# Mutating a nanobody against a HigA antidote protein

A binder to a patch of helices and loops must solve two chemical problems at once: covering nonpolar side chains while supplying hydrogen bonds to the backbone groups it buries. Here the target is a HigA family addiction module antidote protein from Alphaproteobacteria, and the binder is a 126-residue nanobody. All structures and effects on binding come from computational prediction, not laboratory measurement.

Target: MINTARKPVNVGEMLVTELMEPMALTQTALAEAMGVKRNHLNGLCNNRLRITADTVLTLAHVFGNSTEFWINLQARNDIGTSQFS

Starting nanobody: EVQLVESGGGLVQPGGSLRLSCAASGRTDSTITMAWFRQAPGQEREFVAGINLILSYTLYADSVRGRFTNSRDNSKNTLYLQMNSLRAEDTAVYYCAAVSPGKNPLRIRLSDVAYWGQGTLVTVSS

Modelled complex:
């Protein structure tokens, strides 16, 4: 199921479920395109790493969407989980 | 500025194949999404296929999925559309398009296009 519009989607869920799966992208292929190690991308996909400014720029570049998209996604995640996490 | 020049259109029988080419030139370093659109007489231009030039993922309209293949020449700024199993309803002028940055990566709308080619006519007729 990929319908997560009812609530904030975290960065890993966006990468895996909303982008990579519909695009048939492997973590290896995306990591190569981003110029990062596969383990780094795996950390993003599993929400073990937060996105940094460099990662925002890189994600917007390879997917062709806006930096604001990724910034807003991280901000919504931070608000949804940051109260007392 | 990006210039796009399509070629490869022509007359083909139903069930036949054609390969369209789109040569991109100019300031292409910021263009990462390319697409093919088509326009039949009396219709609006409609999306056919798209490709992300970095990730190499492709998108297809439902009407062409499984029959058309979008690809590129890595050594040149050239986009290809291989069209197989052509049908009469595929008759249209086919346009190469460069998509504006910052748009939805899973859906290419007519309004997202920054630059158009001149078009190449494909006629599928017996």
């Amino acid at each position: 199921m990929i319908n997560t519009a009812r609530k904030p989607v975290n960065v890993g869920e966006m990468l895996v479920t909303e982008l990579m799966e519909p695009m048939a992208l492997t973590q290896t292929a995306l990591a190569e395109a981003m110029g990062v190690k596969r383990n780094h991308l795996n950390g993003l996909c599993n929400n073990r790493l937060r996105i940094t400014a460099d990662t925002v720029l890189t994600l917007a570049h390879v997917f062709g969407n806006s930096t604001e998209f990724w910034i807003n996604l991280q901000a919504r995640n931070d608000i949804g989980t940051s109260q007392f996490s | 500025e990006v210039q796009l020049v399509e070629s490869g259109g022509g007359l083909v029988q139903p069930g036949g194949s054609l390969r369209l080419s789109c040569a991109a030139s100019g300031r292409t370093d910021s263009t990462i999404t390319m697409a093919w659109f088509r326009q039949a007489p009396g219709q609006e231009r409609e999306f056919v296929a798209g490709i992300n030039l970095i990730l190499s993922y492709t998108l297809y309209a439902d009407s062409v999925r499984g029959r058309f293949t979008n690809s590129r020449d890595n050594s040149k700024n050239t986009l290809y559309l291989q069209m197989n199993s052509l049908r009469a309803e595929d008759t249209a002028v086919y346009y190469c398009a460069a998509v504006s940055p910052g748009k939805n990566p899973l859906r290419i709308r007519l309004s997202d296009v920054a630059y158009w080619g001149q078009g190449t006519l494909v006629t599928v007729s017996s």

Numbering is sequential along each chain, without an antibody scheme. Initially, the nanobody's CDR1 meets target H61 and G64 through I32. CDR2 covers target M23, L25 and H61 to F63, while CDR3 hydrogen-bonds to G64 and rests against L19, P22, M23 and F63. Each variant is compared with the working design, the best so far, beginning with this sequence.

## 1. T31I, I32Y and Y57Q

Together, T31I and I32Y in CDR1 and Y57Q in CDR2 give a large predicted loss. Originally T31 has no steady contact, I32 packs against target H61 and G64, and Y57 against target M23. The variant cannot be placed reliably, and no single mutation can be blamed.

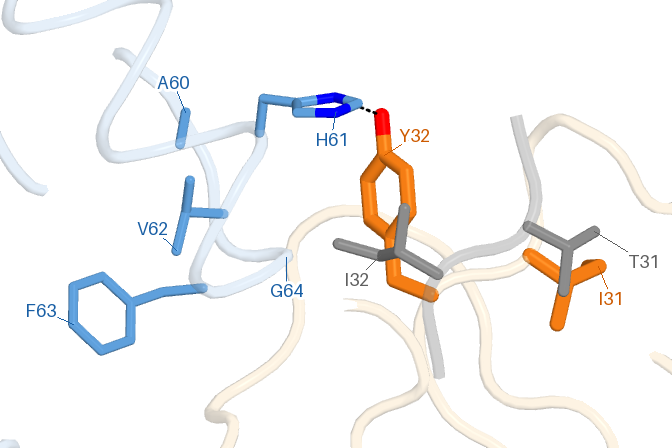
I32Y and T31I near target H61 to G64, with old side chains gray, new ones orange and target residues blue. In every panel, a dashed line is a polar contact in that particular model; the text follows the consensus of the predictions, so the two can differ.

## 2. K103S

K103S in CDR3 leaves predicted affinity about unchanged and is not kept. The lysine forms a main-chain hydrogen bond with target G64, whereas serine only grazes target N65. The long, charged side chain appears dispensable.

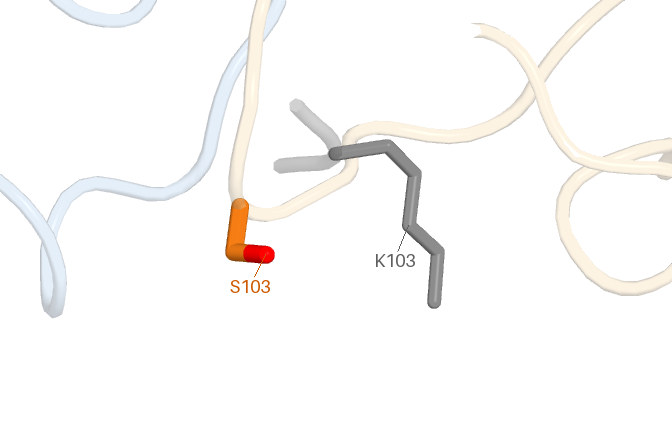
K103S, with the old binder overlaid on the new pose.

## 3. L106V

Shortening CDR3's L106 to valine is computed to be unfavorable. Leucine lies against target L19, P22 and M23, but the variant has no dependable binding geometry. Valine may lack the reach to cover this nonpolar patch.

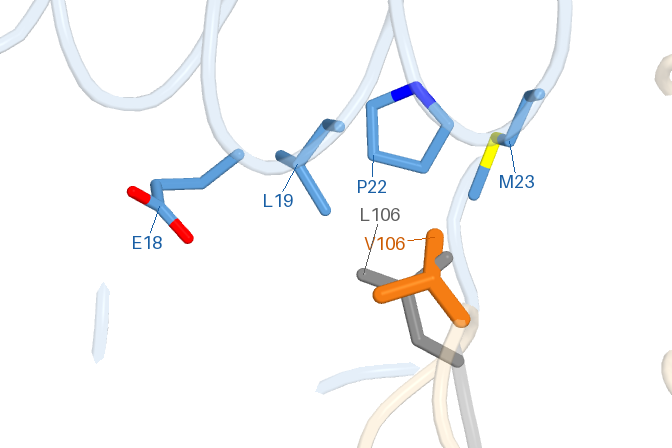
L106V beside target E18, L19, P22 and M23.

## 4. I32N

With I32N, the design ranks about level, and isoleucine stays. Packing against target H61 and G64 gives way to hydrogen bonding with H61, including its backbone. CDR3 also rearranges: P101, G102 and P105 gain contacts with target N65, S66 and L19, respectively, while K103 loses its bond to G64 and L106 leaves L19. These exchanges seem to cancel.

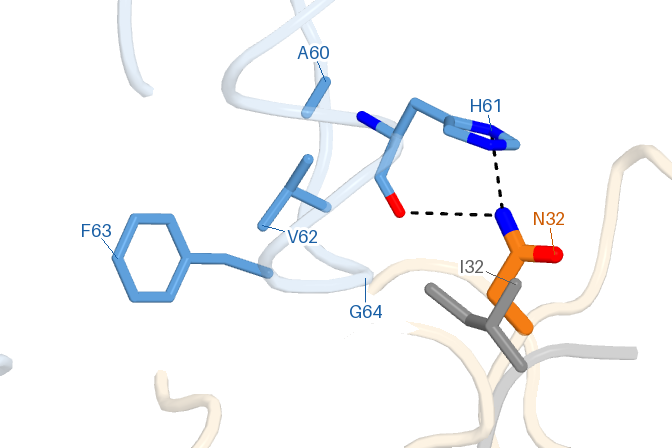
I32N beside target A60 to G64.

## 5. I32T

Predicted affinity rises with I32T, and this variant becomes the working design. Threonine retains isoleucine's packing against target G64 and hydrogen-bonds to the backbone of target H61. Carrying both a methyl and a hydroxyl, it probably combines what isoleucine and asparagine offer separately.

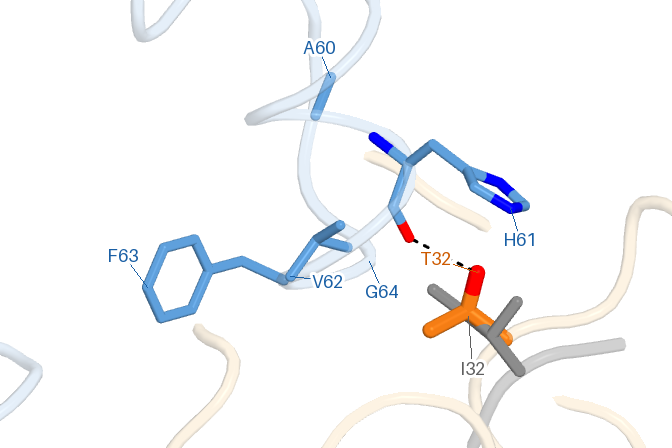
I32T beside target A60 to G64.

## 6. Y57Q

Alone, Y57Q is predicted to bind more weakly. Both tyrosine and glutamine pack against target M23, so the contacts do not explain the decline.

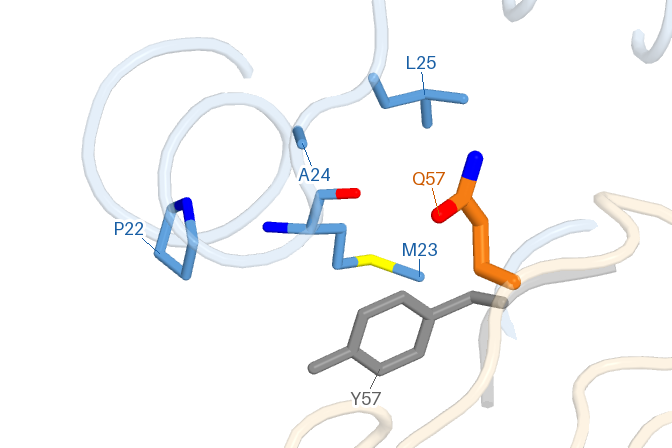
Y57Q beside target P22 to L25.

## 7. N52L, I54L and L55Y

The CDR2 mutations N52L, I54L and L55Y rank far lower, leaving the binding orientation uncertain. In the working design, N52 hydrogen-bonds to the backbone of target V62, I54 covers target H61 and V62, and L55 covers target L25, V62 and F63. Leucine cannot make the amide's bond, and tyrosine may crowd the surface, but these effects are not separated.

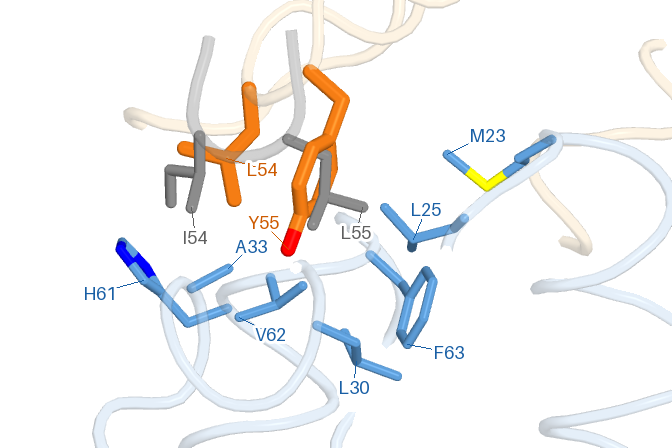
L55Y and I54L near target L25, H61, V62 and F63.

## 8. L106E

Predicted affinity falls sharply with L106E. Leucine's packing against target P22 and M23 is replaced by a carboxylate close to target E18, and the binder's P105 loses contact with target F63. Charge repulsion probably compounds the loss of nonpolar cover.

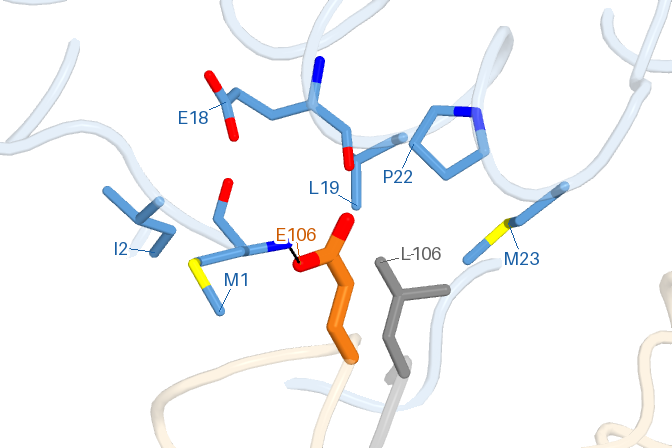
L106E near target E18, L19, P22 and M23.

## 9. S56G, K103T and N104F

S56G in CDR2, with K103T and N104F in CDR3, makes little predicted difference and is not adopted. Position 56 has no steady contact either way. K103 now only skims target G64 and N65, whereas T103 makes a backbone hydrogen bond to N65. Unlike the uninvolved N104, F104 packs against target M14, L19 and F69, and the binder's L55 gains target M23. Why the larger interface brings no advantage is unclear.

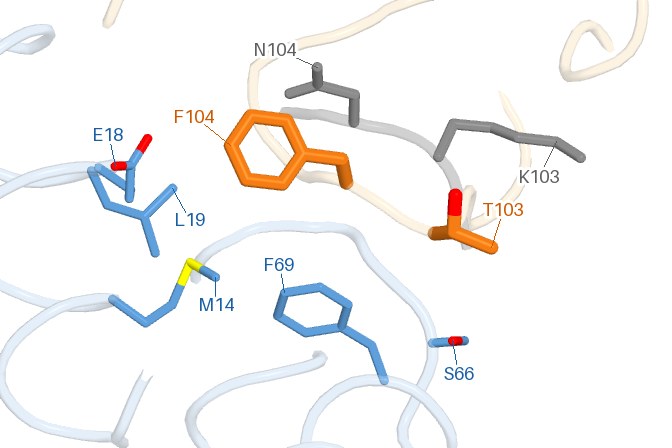
N104F and K103T near target M14, L19, S66 and F69.

## 10. T32M, Y57F and P105D

Combining T32M, Y57F and P105D is computed to be strongly unfavorable, and no trustworthy complex emerges. Methionine lacks the hydroxyl suited to bonding with target H61, and phenylalanine strips the hydroxyl from the ring against target M23. Aspartate puts charge where CDR3's proline packs against target L19 and F63. Any of these could contribute.

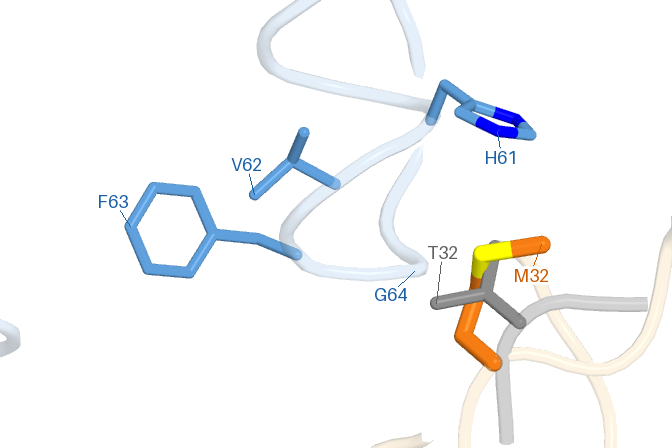
T32M beside target H61 to G64.

## 11. P101A, G102Y and L106F

The CDR3 variant P101A, G102Y and L106F ranks lower. Position 101 remains marginal to the interface. Y102 keeps glycine's main-chain bond with target G64 and adds packing against G64 and N65, while F106 extends leucine's coverage of target P22 and M23 to L19. However, the binder's P105 loses target F63. The larger rings may disturb the loop's fit, though no mutation is isolated.

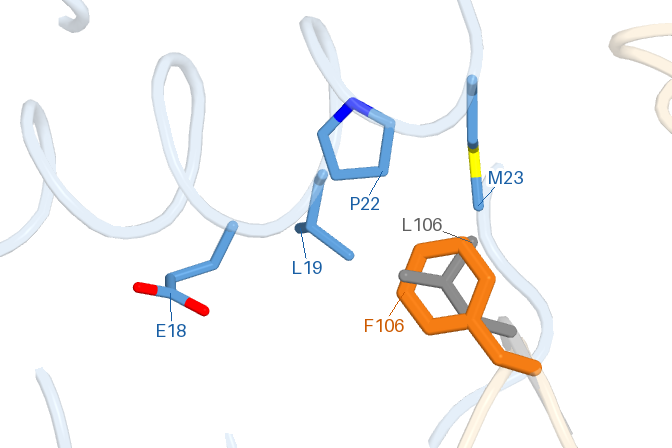
L106F beside target E18, L19, P22 and M23.

## 12. N52T

N52T alone produces a large predicted loss. Asparagine hydrogen-bonds to the backbone of target V62, but with threonine the nanobody has no reliable placement. Although polar, threonine is shorter and branched, and probably cannot reproduce the amide's geometry.

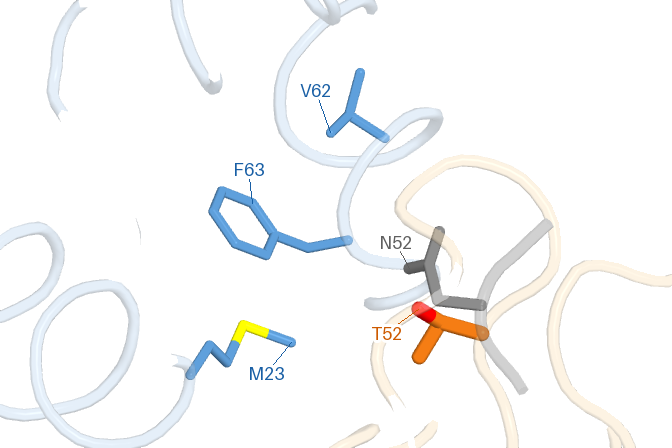
N52T near target M23, V62 and F63.

## 13. T32S

The T32S variant is predicted to bind more weakly. Threonine bonds to target H61 and packs against G64, whereas serine merely brushes both. A new bond from the binder's N52 to the backbone of target F63 does not compensate. The missing methyl plausibly provides packing and helps orient the hydroxyl.

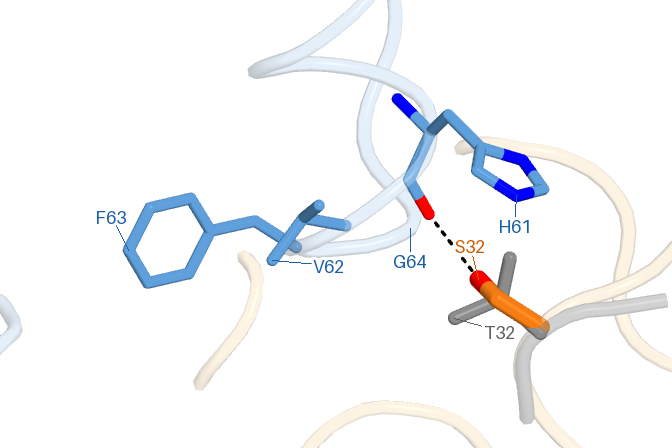
T32S beside target H61 to G64.

## 14. Y57S, S100A and K103A

Y57S, with S100A and K103A in CDR3, yields a predicted gain, and all three enter the working design. S57 still packs against target M23, and position 100 still only grazes target G64. A103 forms a main-chain hydrogen bond with G64 where lysine made glancing contact, although the binder's P105 loses target F63. Smaller side chains may let the loops settle closer, but the gain belongs to the set.

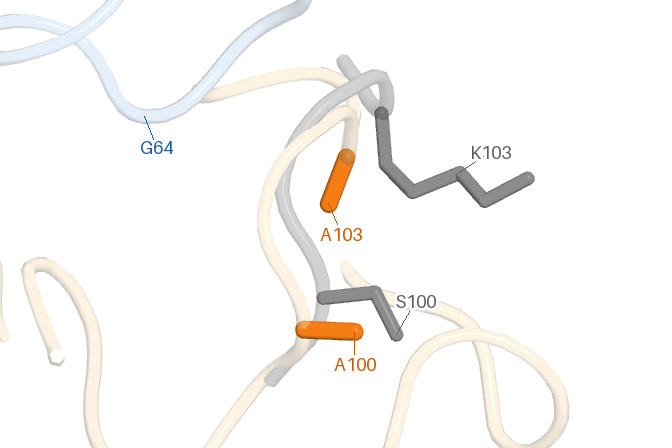
K103A and S100A near target G64.

## 15. T32I, S57Y and A103K

Restoring the starting residues through T32I, S57Y and A103K makes predicted affinity fall steeply. Position 32 keeps its packing against target G64 but loses the bond to target H61. Positions 57 and 103 retain their contacts with target M23 and G64, and P105 regains target F63. The lost bond probably contributes, consistent with variant 5. A100 remains, so it is evidently insufficient by itself.

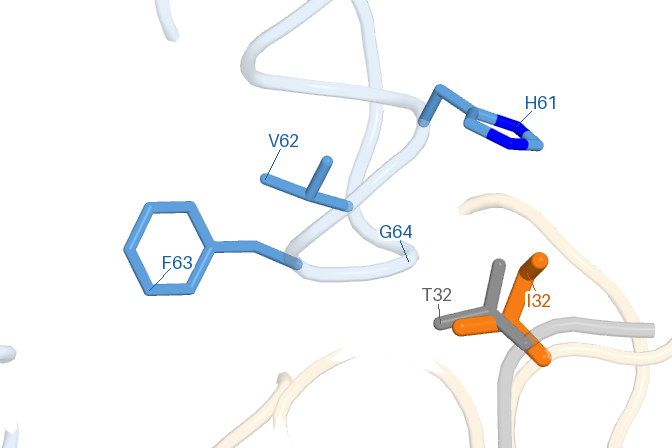
T32I beside target H61 to G64.

## 16. A100P

A100P ranks far lower. Alanine's light contact with target G64 disappears, and the binder's T32 loses its bond to target H61, although P105 regains target F63. Proline restricts the backbone and lacks an amide hydrogen, so it may reshape CDR3 and disturb neighboring CDR1.

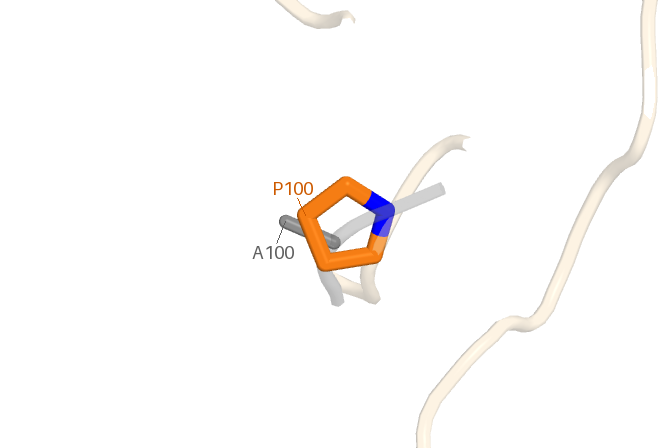
A100P in close-up.

## The resulting design

Variant 14 is the best overall, carrying I32T, Y57S, S100A and K103A. It ranks far higher than the start and has a confidently modeled interface.

Final nanobody: EVQLVESGGGLVQPGGSLRLSCAASGRTDSTTTMAWFRQAPGQEREFVAGINLILSSTLYADSVRGRFTNSRDNSKNTLYLQMNSLRAEDTAVYYCAAVAPGANPLRIRLSDVAYWGQGTLVTVSS

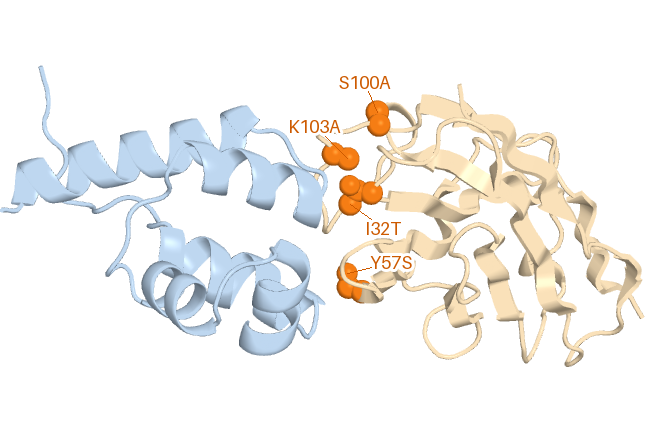
The final complex, with the target pale blue, the binder pale orange and side chains that differ from the start as orange spheres.

## What the predictions favor

The predictions favor precise hydrogen bonding to the target backbone at H61, V62 and G64. Binder position 32 does best with threonine, which both bonds and packs, and position 52 with the amide of asparagine. The binder's G102 and A103 engage G64 through their main chain, and position 103 needs no long side chain.

Around these bonds, medium-sized nonpolar side chains cover the target: I54 and L55 over L25 and H61 to F63, and P105 and L106 over P22 and M23. Leucine at 106 has the clearest individual support. Serine at 57 and alanine at 100 and 103 are favored as a group.

The predictions disfavor valine at binder position 106 and, more strongly, a negative charge there, near target E18. They also disfavor threonine at 52, serine at 32, glutamine at 57 and proline at 100. Variants that add aromatic contacts from CDR3 bring no predicted gain, which suggests that well-placed contacts matter more here than a larger interface.